Student: What surface of the target does this binder cover?

Tutor: A largely helical patch and neighboring loops on the ribonuclease VapC from Verrucomicrobiota. All structures and binding effects here are computed predictions, not experimental measurements.

Student: The target's sequence is: MIYLPDTNVFSRFLRGGEANEALRDRLSAELPFCRISAIVLSELEYGAAKSGKPAHRERVAQLRRVLPDVAPFDAEAAIYAGNVRAYLATLKPNAQPIGAYDALLAGQALSLGACVVTGNVGEFRRVPGLIVEDW

The starting binder, a 70-residue minibinder, is: MSEEEREALRRELEELYRHGERKFKRLEEMVEKLKKNGEEDSPEVKFIKALMKLLRKQMERYERLLEALR

The two are predicted to dock like this:
């Protein structure tokens, strides 16, 4: 099973603190089965670049050294993501709808048979056939 | 490519194929459940059937690669 943590999960993992101890323990235990999605990497790099803080850049660099096998967003992921977006467009609006980047991640996960790890379980589980876990 | 590398690749493809089989079966079960609830023409079923079609194409590619590694 490949795990694809979303941007928030990686941000919490990198931030640390007592509130995120269970997440850090679980992600560390499953680390050999985790990959950084290229979609998520772009968001982490954007956050670091936007902040301008060297510490934020170093955190992302450190994550990349620990998880060097980034999952590319290839043509197959794009085809799955297009189908996900079309399906989600048939649903009634929610108070906290899945974002555009989350739909790309969902499509990528479907193409790989991967599990999305997210705190936004309810919205991701609106995608039929997607495996979703909250750590 | 060495024999060791070929065997490793073959094992990876076999695992991908078995994972695909399990996922395909789960999708079939989802469609059957929705069909029993009278929802066989729903957008959800159309989407799941689209996923099954895409997954079958992936599994066919794995089969072809495995055949090439024999």
């Amino acid at each position: 099973m490949i795990y694809l943590p979303d941007t928030n999960v990686f941000s919490r993992f990198l931030r640390g603190g007592e509130a995120n101890e269970a997440l850090r323990d679980r992600l560390s235990a499953e680390l050999p089965f985790c990959r950084i999605s290229a979609i998520v990497l772009s968001e982490l790099e954007y956050g670091a670049a936007k902040s301008g803080k060297p510490a934020h850049r170093e955190r992302v660099a450190q994550l990349r050294r620990v998880l060097p096998d980034v999952a590319p967003f290839d043509a197959e992921a794009a085809i799955y993501a297009g189908n996900v977006r079309a399906y989600l467009a048939t649903l009634k609006p929610n108070a906290q709808p899945i974002g555009a980047y989350d739909a790309l991640l969902a499509g990528q996960a479907l193409s790989l048979g991967a599990c999305v790890v997210t705190g936004n379980v309810g919205e991701f589980r609106r995608v039929p056939g997607l495996i979703v876990e909250d750590w | 490519m060495s024999e060791e590398e070929r065997e490793a690749l073959r094992r990876e493809l076999e695992e991908l194929y078995r994972h695909g089989e399990r996922k395909f079966k789960r999708l079939e079960e989802m469609v059957e459940k929705l069909k029993k609830n009278g929802e066989e023409d729903s957008p959800e079923v159309k989407f799941i059937k689209a996923l099954m079609k895409l997954l079958r194409k992936q599994m066919e590619r794995y089969e072809r690669l495995l055949e090439a590694l024999r």

How do they meet?

Tutor: Mostly through the binder's second helix, which runs from the target's Tyr87 and Pro128, past Tyr80, to Glu76. Its first helix reaches the loops around the target's Gly113 and Gly129. Each variant mutates the current lead, initially this starting binder, and is compared with it.

Student: Do Phe47Tyr and Leu54Ala make this binder stickier?

Tutor: No, far less sticky, by prediction. Phe47 nestles among the target's Asn83, Val84, Tyr87, Val127 and Pro128, while Leu54 covers its Ile79 and Tyr80. The variant has no reliable placement. Adding a hydroxyl at one greasy site and shrinking the side chain at another could both contribute.

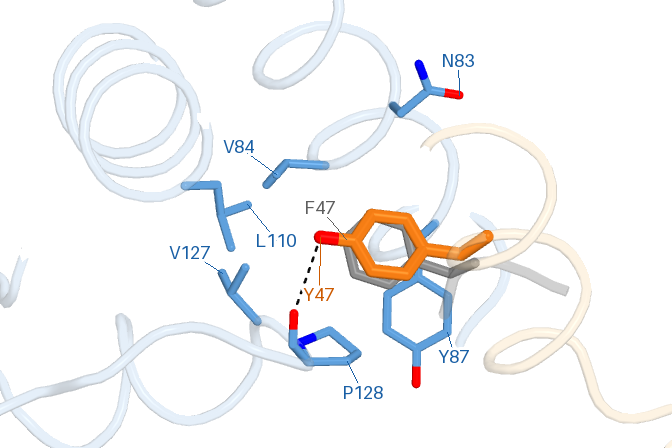
Phe47Tyr near the target's Val84, Tyr87 and Pro128, with the old side chain gray, the new orange and target residues blue. Dashes in these pictures mark polar contacts in a single prediction; the text goes by what most predictions agree on, which may be fewer bonds.

Student: Do Phe47Leu and Leu55Gln help or hurt?

Tutor: They are predicted to hurt badly, leaving the docking uncertain. Leucine lacks Phe47's broad ring. Leu55 hydrogen-bonds to the target's Tyr80 through its backbone, which glutamine shares, so that mutation's role is less clear.

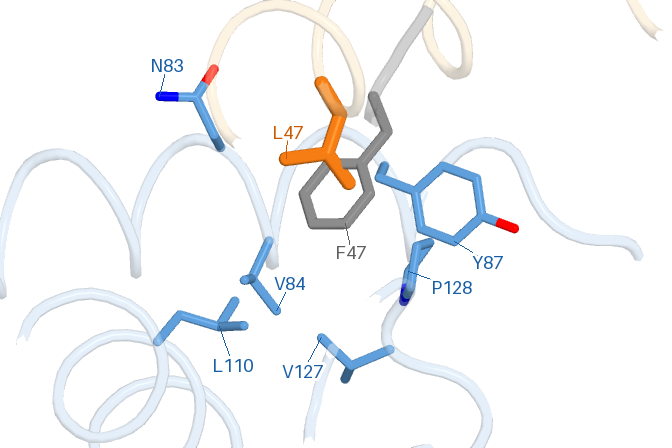
Phe47Leu beside the target's Val84, Tyr87 and Pro128.

Student: What's the binding outcome of His19Asn with Lys57Arg?

Tutor: A predicted improvement, making this the current lead. His19, on the first helix, rests on the target's Gly113 and hydrogen-bonds to its backbone. Asn19 makes no lasting contact, nor does either residue at 57, so the contacts don't explain the gain.

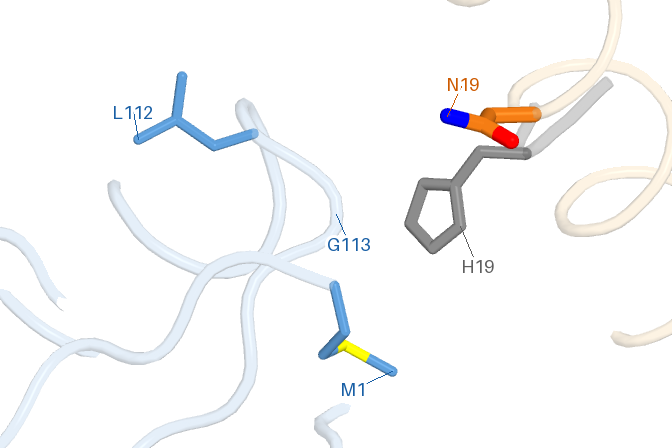
His19Asn near the target's Leu112 and Gly113.

Student: Are Lys23Arg, Ile48Val and Ala50Phe predicted to strengthen or weaken binding?

Tutor: Predicted to strengthen it, and all three carry forward. Lys23 only grazes the target, whereas Arg23 hydrogen-bonds to the target's Leu110 backbone and lies against Gly113. Phe50 meets the target's Asn83 more fully than alanine does, while Val48 largely withdraws from Pro128. Arginine's reach and hydrogen-bond donors plausibly suit that backbone, but no mutation can be credited alone.

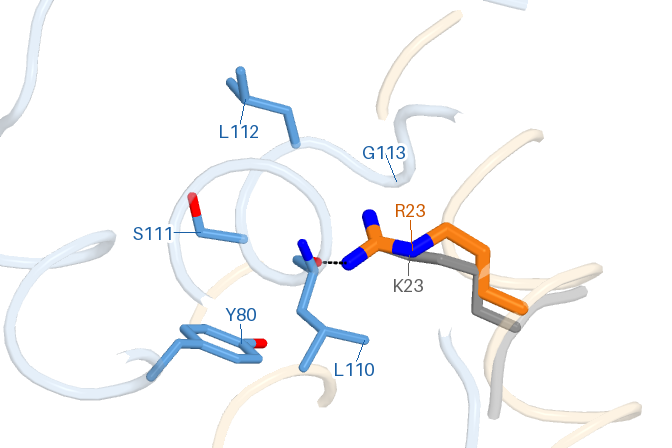
Lys23Arg beside the target's Leu110 and Gly113.

Student: Do Glu44Asp, Phe47Tyr and Phe50Tyr make it stickier?

Tutor: No, the prediction is much less sticky. Asp44 gains a hydrogen bond to the target's Tyr87 but leaves Pro128, and Tyr50 stays on Asn83. Tyr47 loses the target's Val84 and Val127, perhaps because its hydroxyl suits those nonpolar neighbors poorly. The binder's Pro43 also comes off Tyr87, and its Leu51 off Leu110.

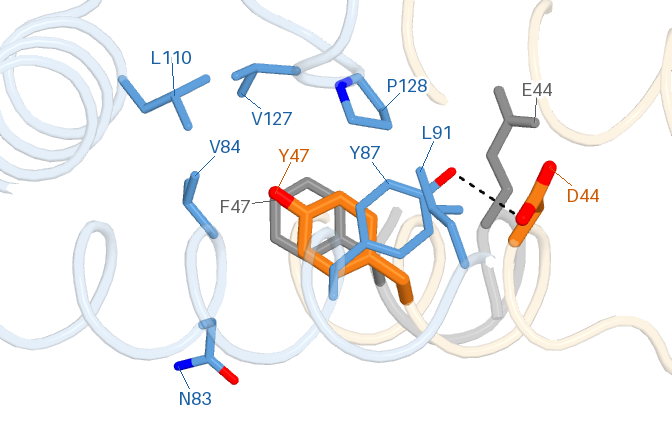
Phe47Tyr and Glu44Asp near the target's Val84, Tyr87 and Pro128.

Student: Does Phe47Tyr with Val48Ala help or hurt?

Tutor: It hurts greatly in the prediction, with no dependable binding arrangement. Val48 only brushes the target's Pro128, so suspicion falls on the recurring tyrosine, although alanine could also loosen the binder's own packing.

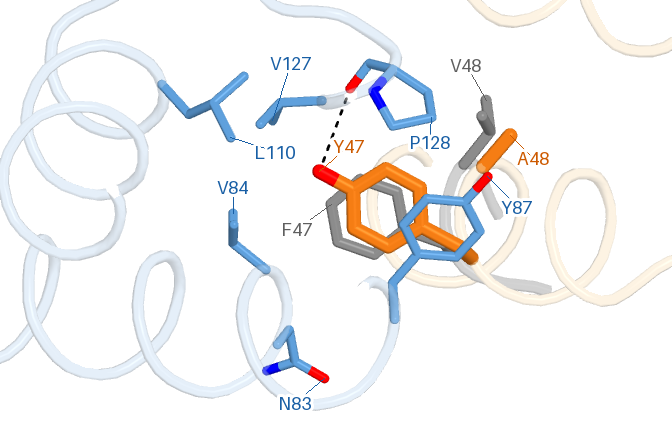
Phe47Tyr and Val48Ala near the target's Val127 and Pro128.

Student: What's the outcome of Arg23His with Leu54Phe?

Tutor: A large predicted reduction in binding. His23 trades arginine's hydrogen bond to the target's Leu110 for one to the Gly129 backbone, still touching Leu110 but leaving Gly113. Phe54 keeps the target's Ile79 and Tyr80, and the binder's Arg26 settles against Ile131. Contacts remain plentiful, so the shorter histidine or bulkier phenylalanine may simply fit less well.

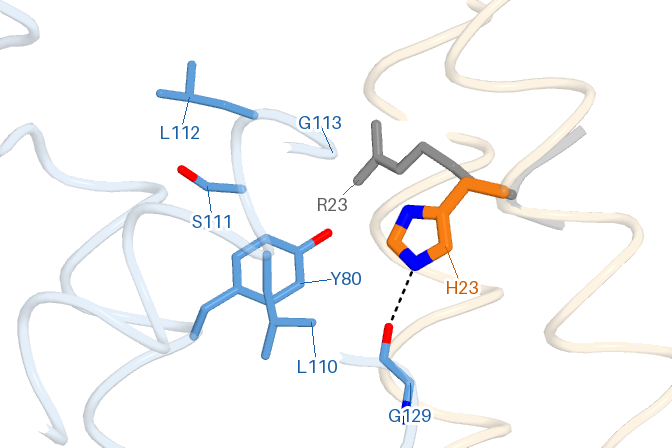
Arg23His among the target's Leu110, Gly113 and Gly129.

Student: Should Arg26Gln and Phe50Thr strengthen or weaken binding?

Tutor: They are predicted to strengthen it, and both join the current lead. Gln26 drops a faint contact with the target's Ile131. Thr50 still meets the target's Asn83, and the binder's Leu55 regains its backbone hydrogen bond to Tyr80. A small polar side chain may suit Asn83, though Gln26 could matter too.

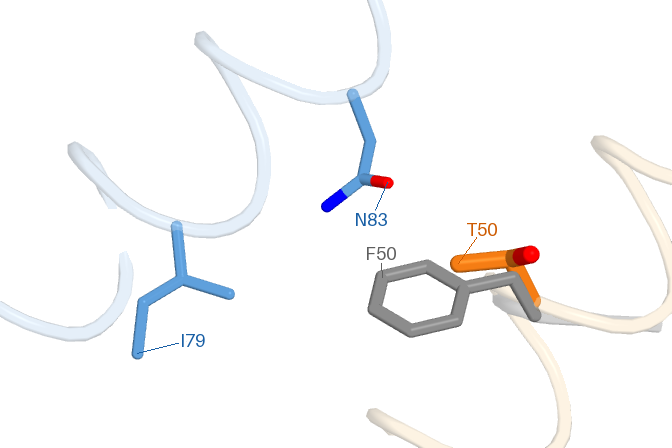
Phe50Thr beside the target's Ile79 and Asn83.

Student: Do Leu9Lys, Leu13Tyr and Leu54Ala make it stickier?

Tutor: No, far less sticky as modelled, with no convincing placement. Alanine probably leaves the target's Ile79 and Tyr80 poorly covered. Leu9 and Leu13 have no regular target contact, but replacing them might disturb the binder's fold.

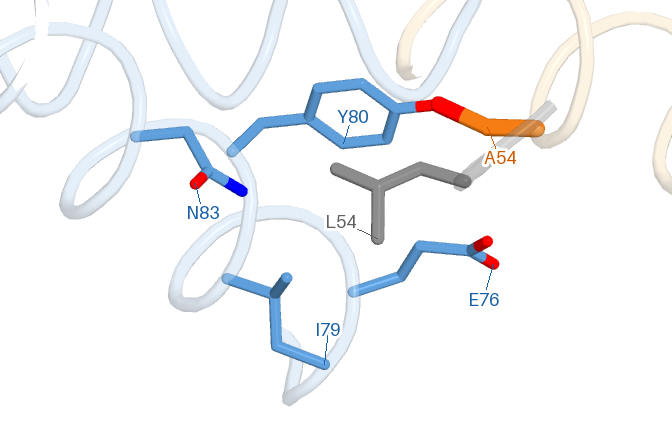
Leu54Ala near the target's Ile79 and Tyr80.

Student: Do Phe47Val and Leu54Phe help or hurt?

Tutor: They are expected to hurt substantially. Val47 touches the target's Asn83, Ala86 and Tyr87 but loses Val84, Val127 and Pro128, while Phe54 adds Asn83. The binder shifts, with new first-helix contacts, and its Pro43 leaves the target's Tyr87 and Thr90. Valine seems too short to fill the ring's place.

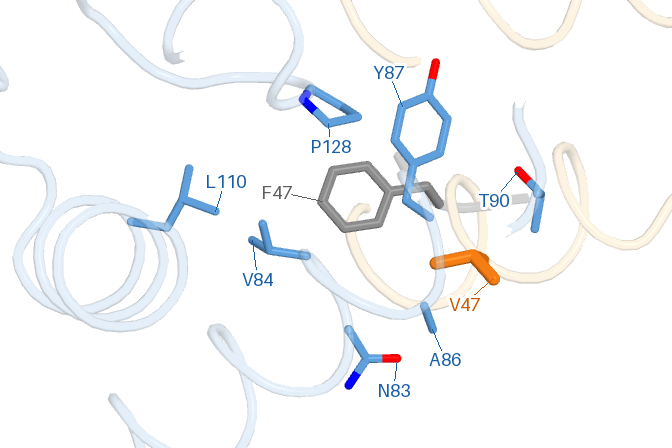
Phe47Val near the target's Asn83, Ala86 and Tyr87.

Student: What's the binding outcome of Arg11Gln, Val31Ala and Leu66Ile?

Tutor: No meaningful shift is predicted, so the current lead stays. None of these positions consistently touches the target, before or after. The binder's Met30 picks up the target's Gly129, without evident benefit.

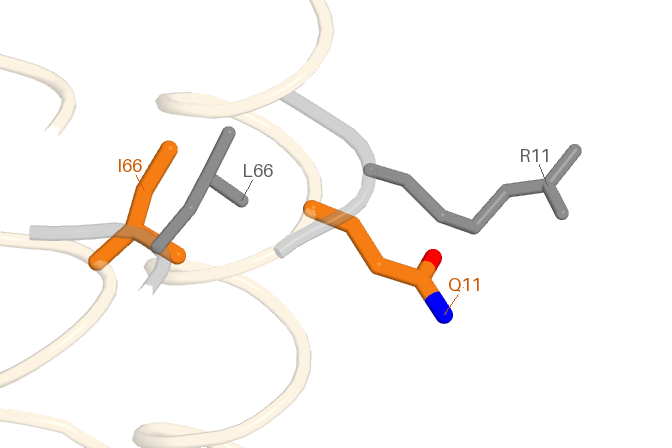
Arg11Gln and Leu66Ile, with no target residue close enough to draw.

Student: Do Arg23Ile, Glu44Asp and Arg61Asn strengthen or weaken it?

Tutor: They are predicted to weaken it sharply. Ile23 still touches the target's Gly113, but its side chain cannot hydrogen-bond to Leu110. Neutral Asn61 loses the salt bridge to the target's Glu76. Those losses probably outweigh Asp44's new hydrogen bond to Tyr87 and Met30's contact with Gly129.

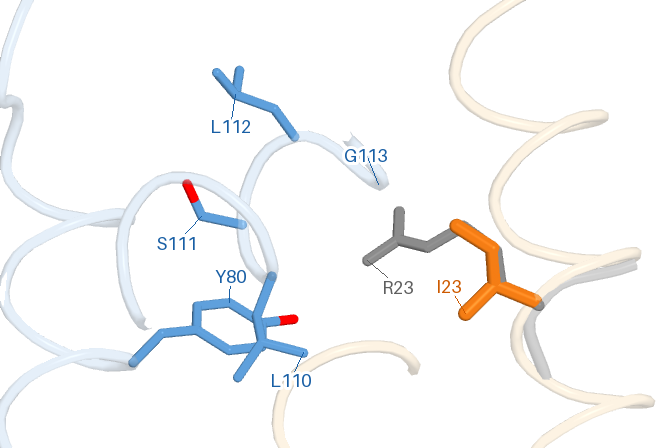
Arg23Ile beside the target's Leu110 and Gly113.

Student: Do Phe47Ile and Gln58Asn make it stickier?

Tutor: No, computed binding is much weaker. Like valine, Ile47 finds the target's Ala86 but loses Val84, Val127 and Pro128, and the binder moves. Asn58 keeps hydrogen bonds to the target's Tyr80 and Ser111 backbone but lacks glutamine's packing against Glu76 and Tyr80. Hydrogen bonds apparently cannot make up for the poorer fit.

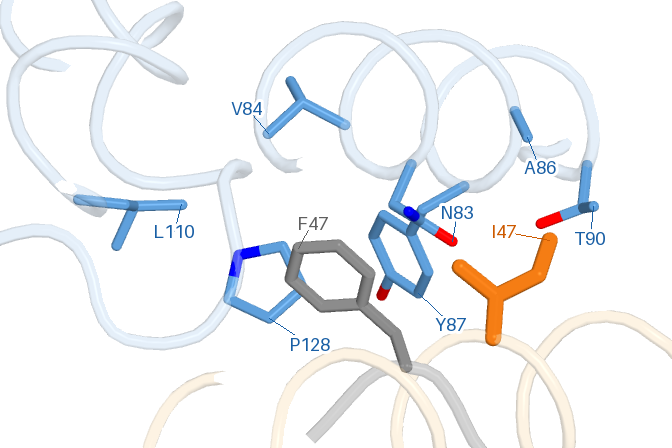
Phe47Ile near the target's Asn83, Ala86 and Tyr87.

Student: Do Glu44Lys and Leu54Asn help or hurt?

Tutor: They hurt heavily, by prediction, and the binder's position becomes uncertain. Lys44 reverses the charge beside the target's Tyr87 and Pro128. Asn54 brings a polar amide to a spot facing Ile79 and Tyr80, a likely mismatch.

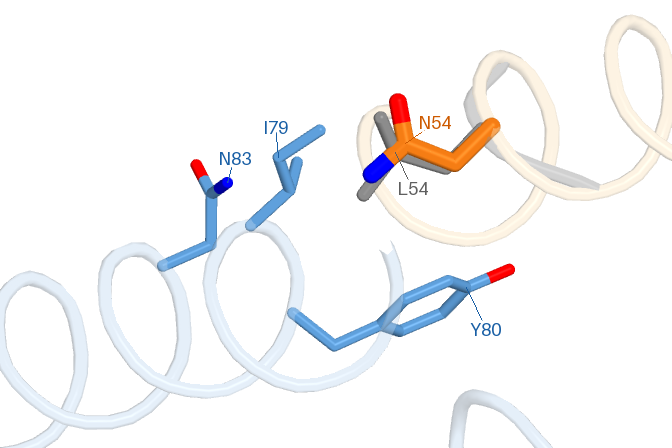
Leu54Asn, overlaid on the earlier design's pose, near the target's Ile79 and Tyr80.

Student: What's the outcome of Phe47Val, Leu55Met and Gln58Trp?

Tutor: A steep predicted reduction in binding, with no trustworthy docking. The ring at 47 is gone again, and tryptophan may be too bulky where Gln58 fits among the target's Glu76, Tyr80 and Ser111. Met55's share is unclear.

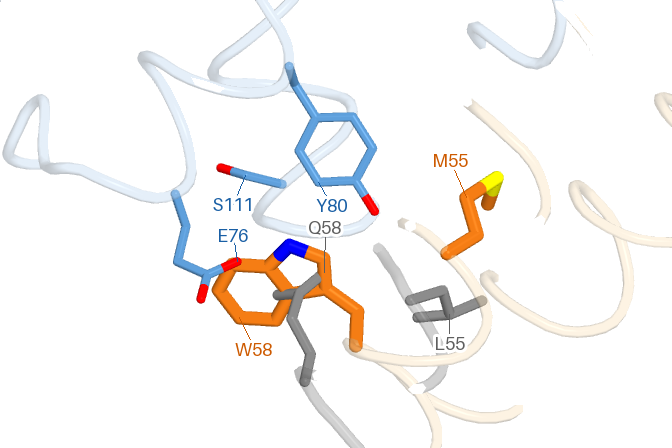
Gln58Trp and Leu55Met near the target's Glu76, Tyr80 and Ser111.

Student: Should Arg23Pro, Phe47Tyr and Thr50Val strengthen or weaken binding?

Tutor: They are predicted to weaken it greatly, leaving no credible placement. Proline removes arginine's hydrogen bond to the target's Leu110 and may kink the first helix. Tyr47 again adds a hydroxyl, while Val50 removes one beside the target's Asn83.

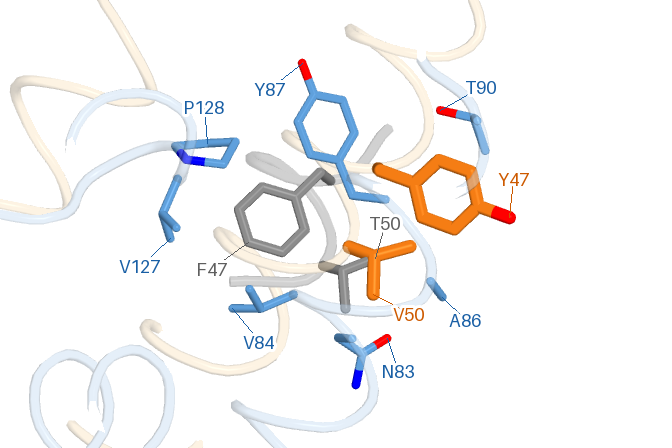
Phe47Tyr and Thr50Val near the target's Asn83, Val84 and Tyr87.

Student: Do Arg23Leu, Pro43Leu and Phe47Arg make it stickier?

Tutor: No, far less sticky in the prediction, and the docking is unresolved. Leu23 lacks arginine's hydrogen-bond donors, Leu43 replaces the compact proline against the target's Tyr87 and Thr90, and Arg47 brings charge to a largely nonpolar site. Any could contribute.

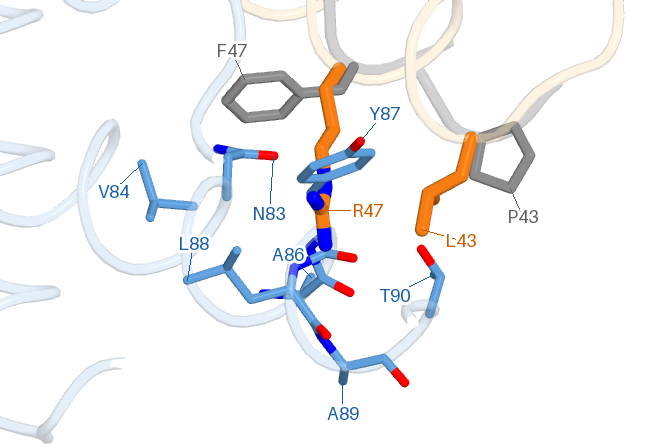
Phe47Arg and Pro43Leu, overlaid on the earlier design's pose, near the target's Val84, Tyr87 and Thr90.

Student: Which design comes out best overall?

Tutor: The current lead, carrying His19Asn, Lys23Arg, Arg26Gln, Ile48Val, Ala50Thr and Lys57Arg. It is predicted to bind far better than the start, with a confidently modelled interface. Its sequence is: MSEEEREALRRELEELYRNGERRFKQLEEMVEKLKKNGEEDSPEVKFVKTLMKLLRRQMERYERLLEALR

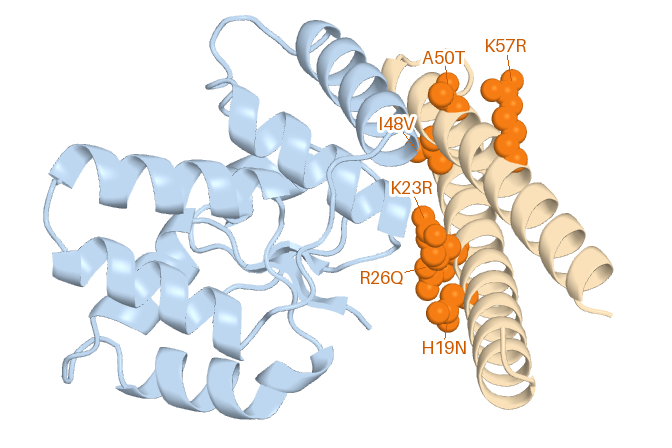
The final complex, with the target pale blue, the binder pale orange and side chains that differ from the start as orange spheres.

Student: So what does this target want from a binder?

Tutor: The predictions favor a nonpolar center with polar anchors at its edges. They keep the binder's Phe47 among the target's Val84, Tyr87, Val127 and Pro128, and medium-sized leucines at 51 and 54 along Tyr80. Beside these, the binder's Pro43 and Glu44 cover Tyr87, Met30 meets Pro128, and small, polar Thr50 faces Asn83.

At the edges, they favor Arg23 reaching the target's Leu110 backbone, Gln58 bonding to Tyr80 and Ser111, and Arg61 pairing with Glu76.

They disfavor tyrosine, aliphatic or charged replacements at 47, smaller, bulkier or polar residues at 54, and giving up those long polar anchors. Every variant that changes 47 or 54 fares far worse, though always with other mutations present, so these preferences remain inferences.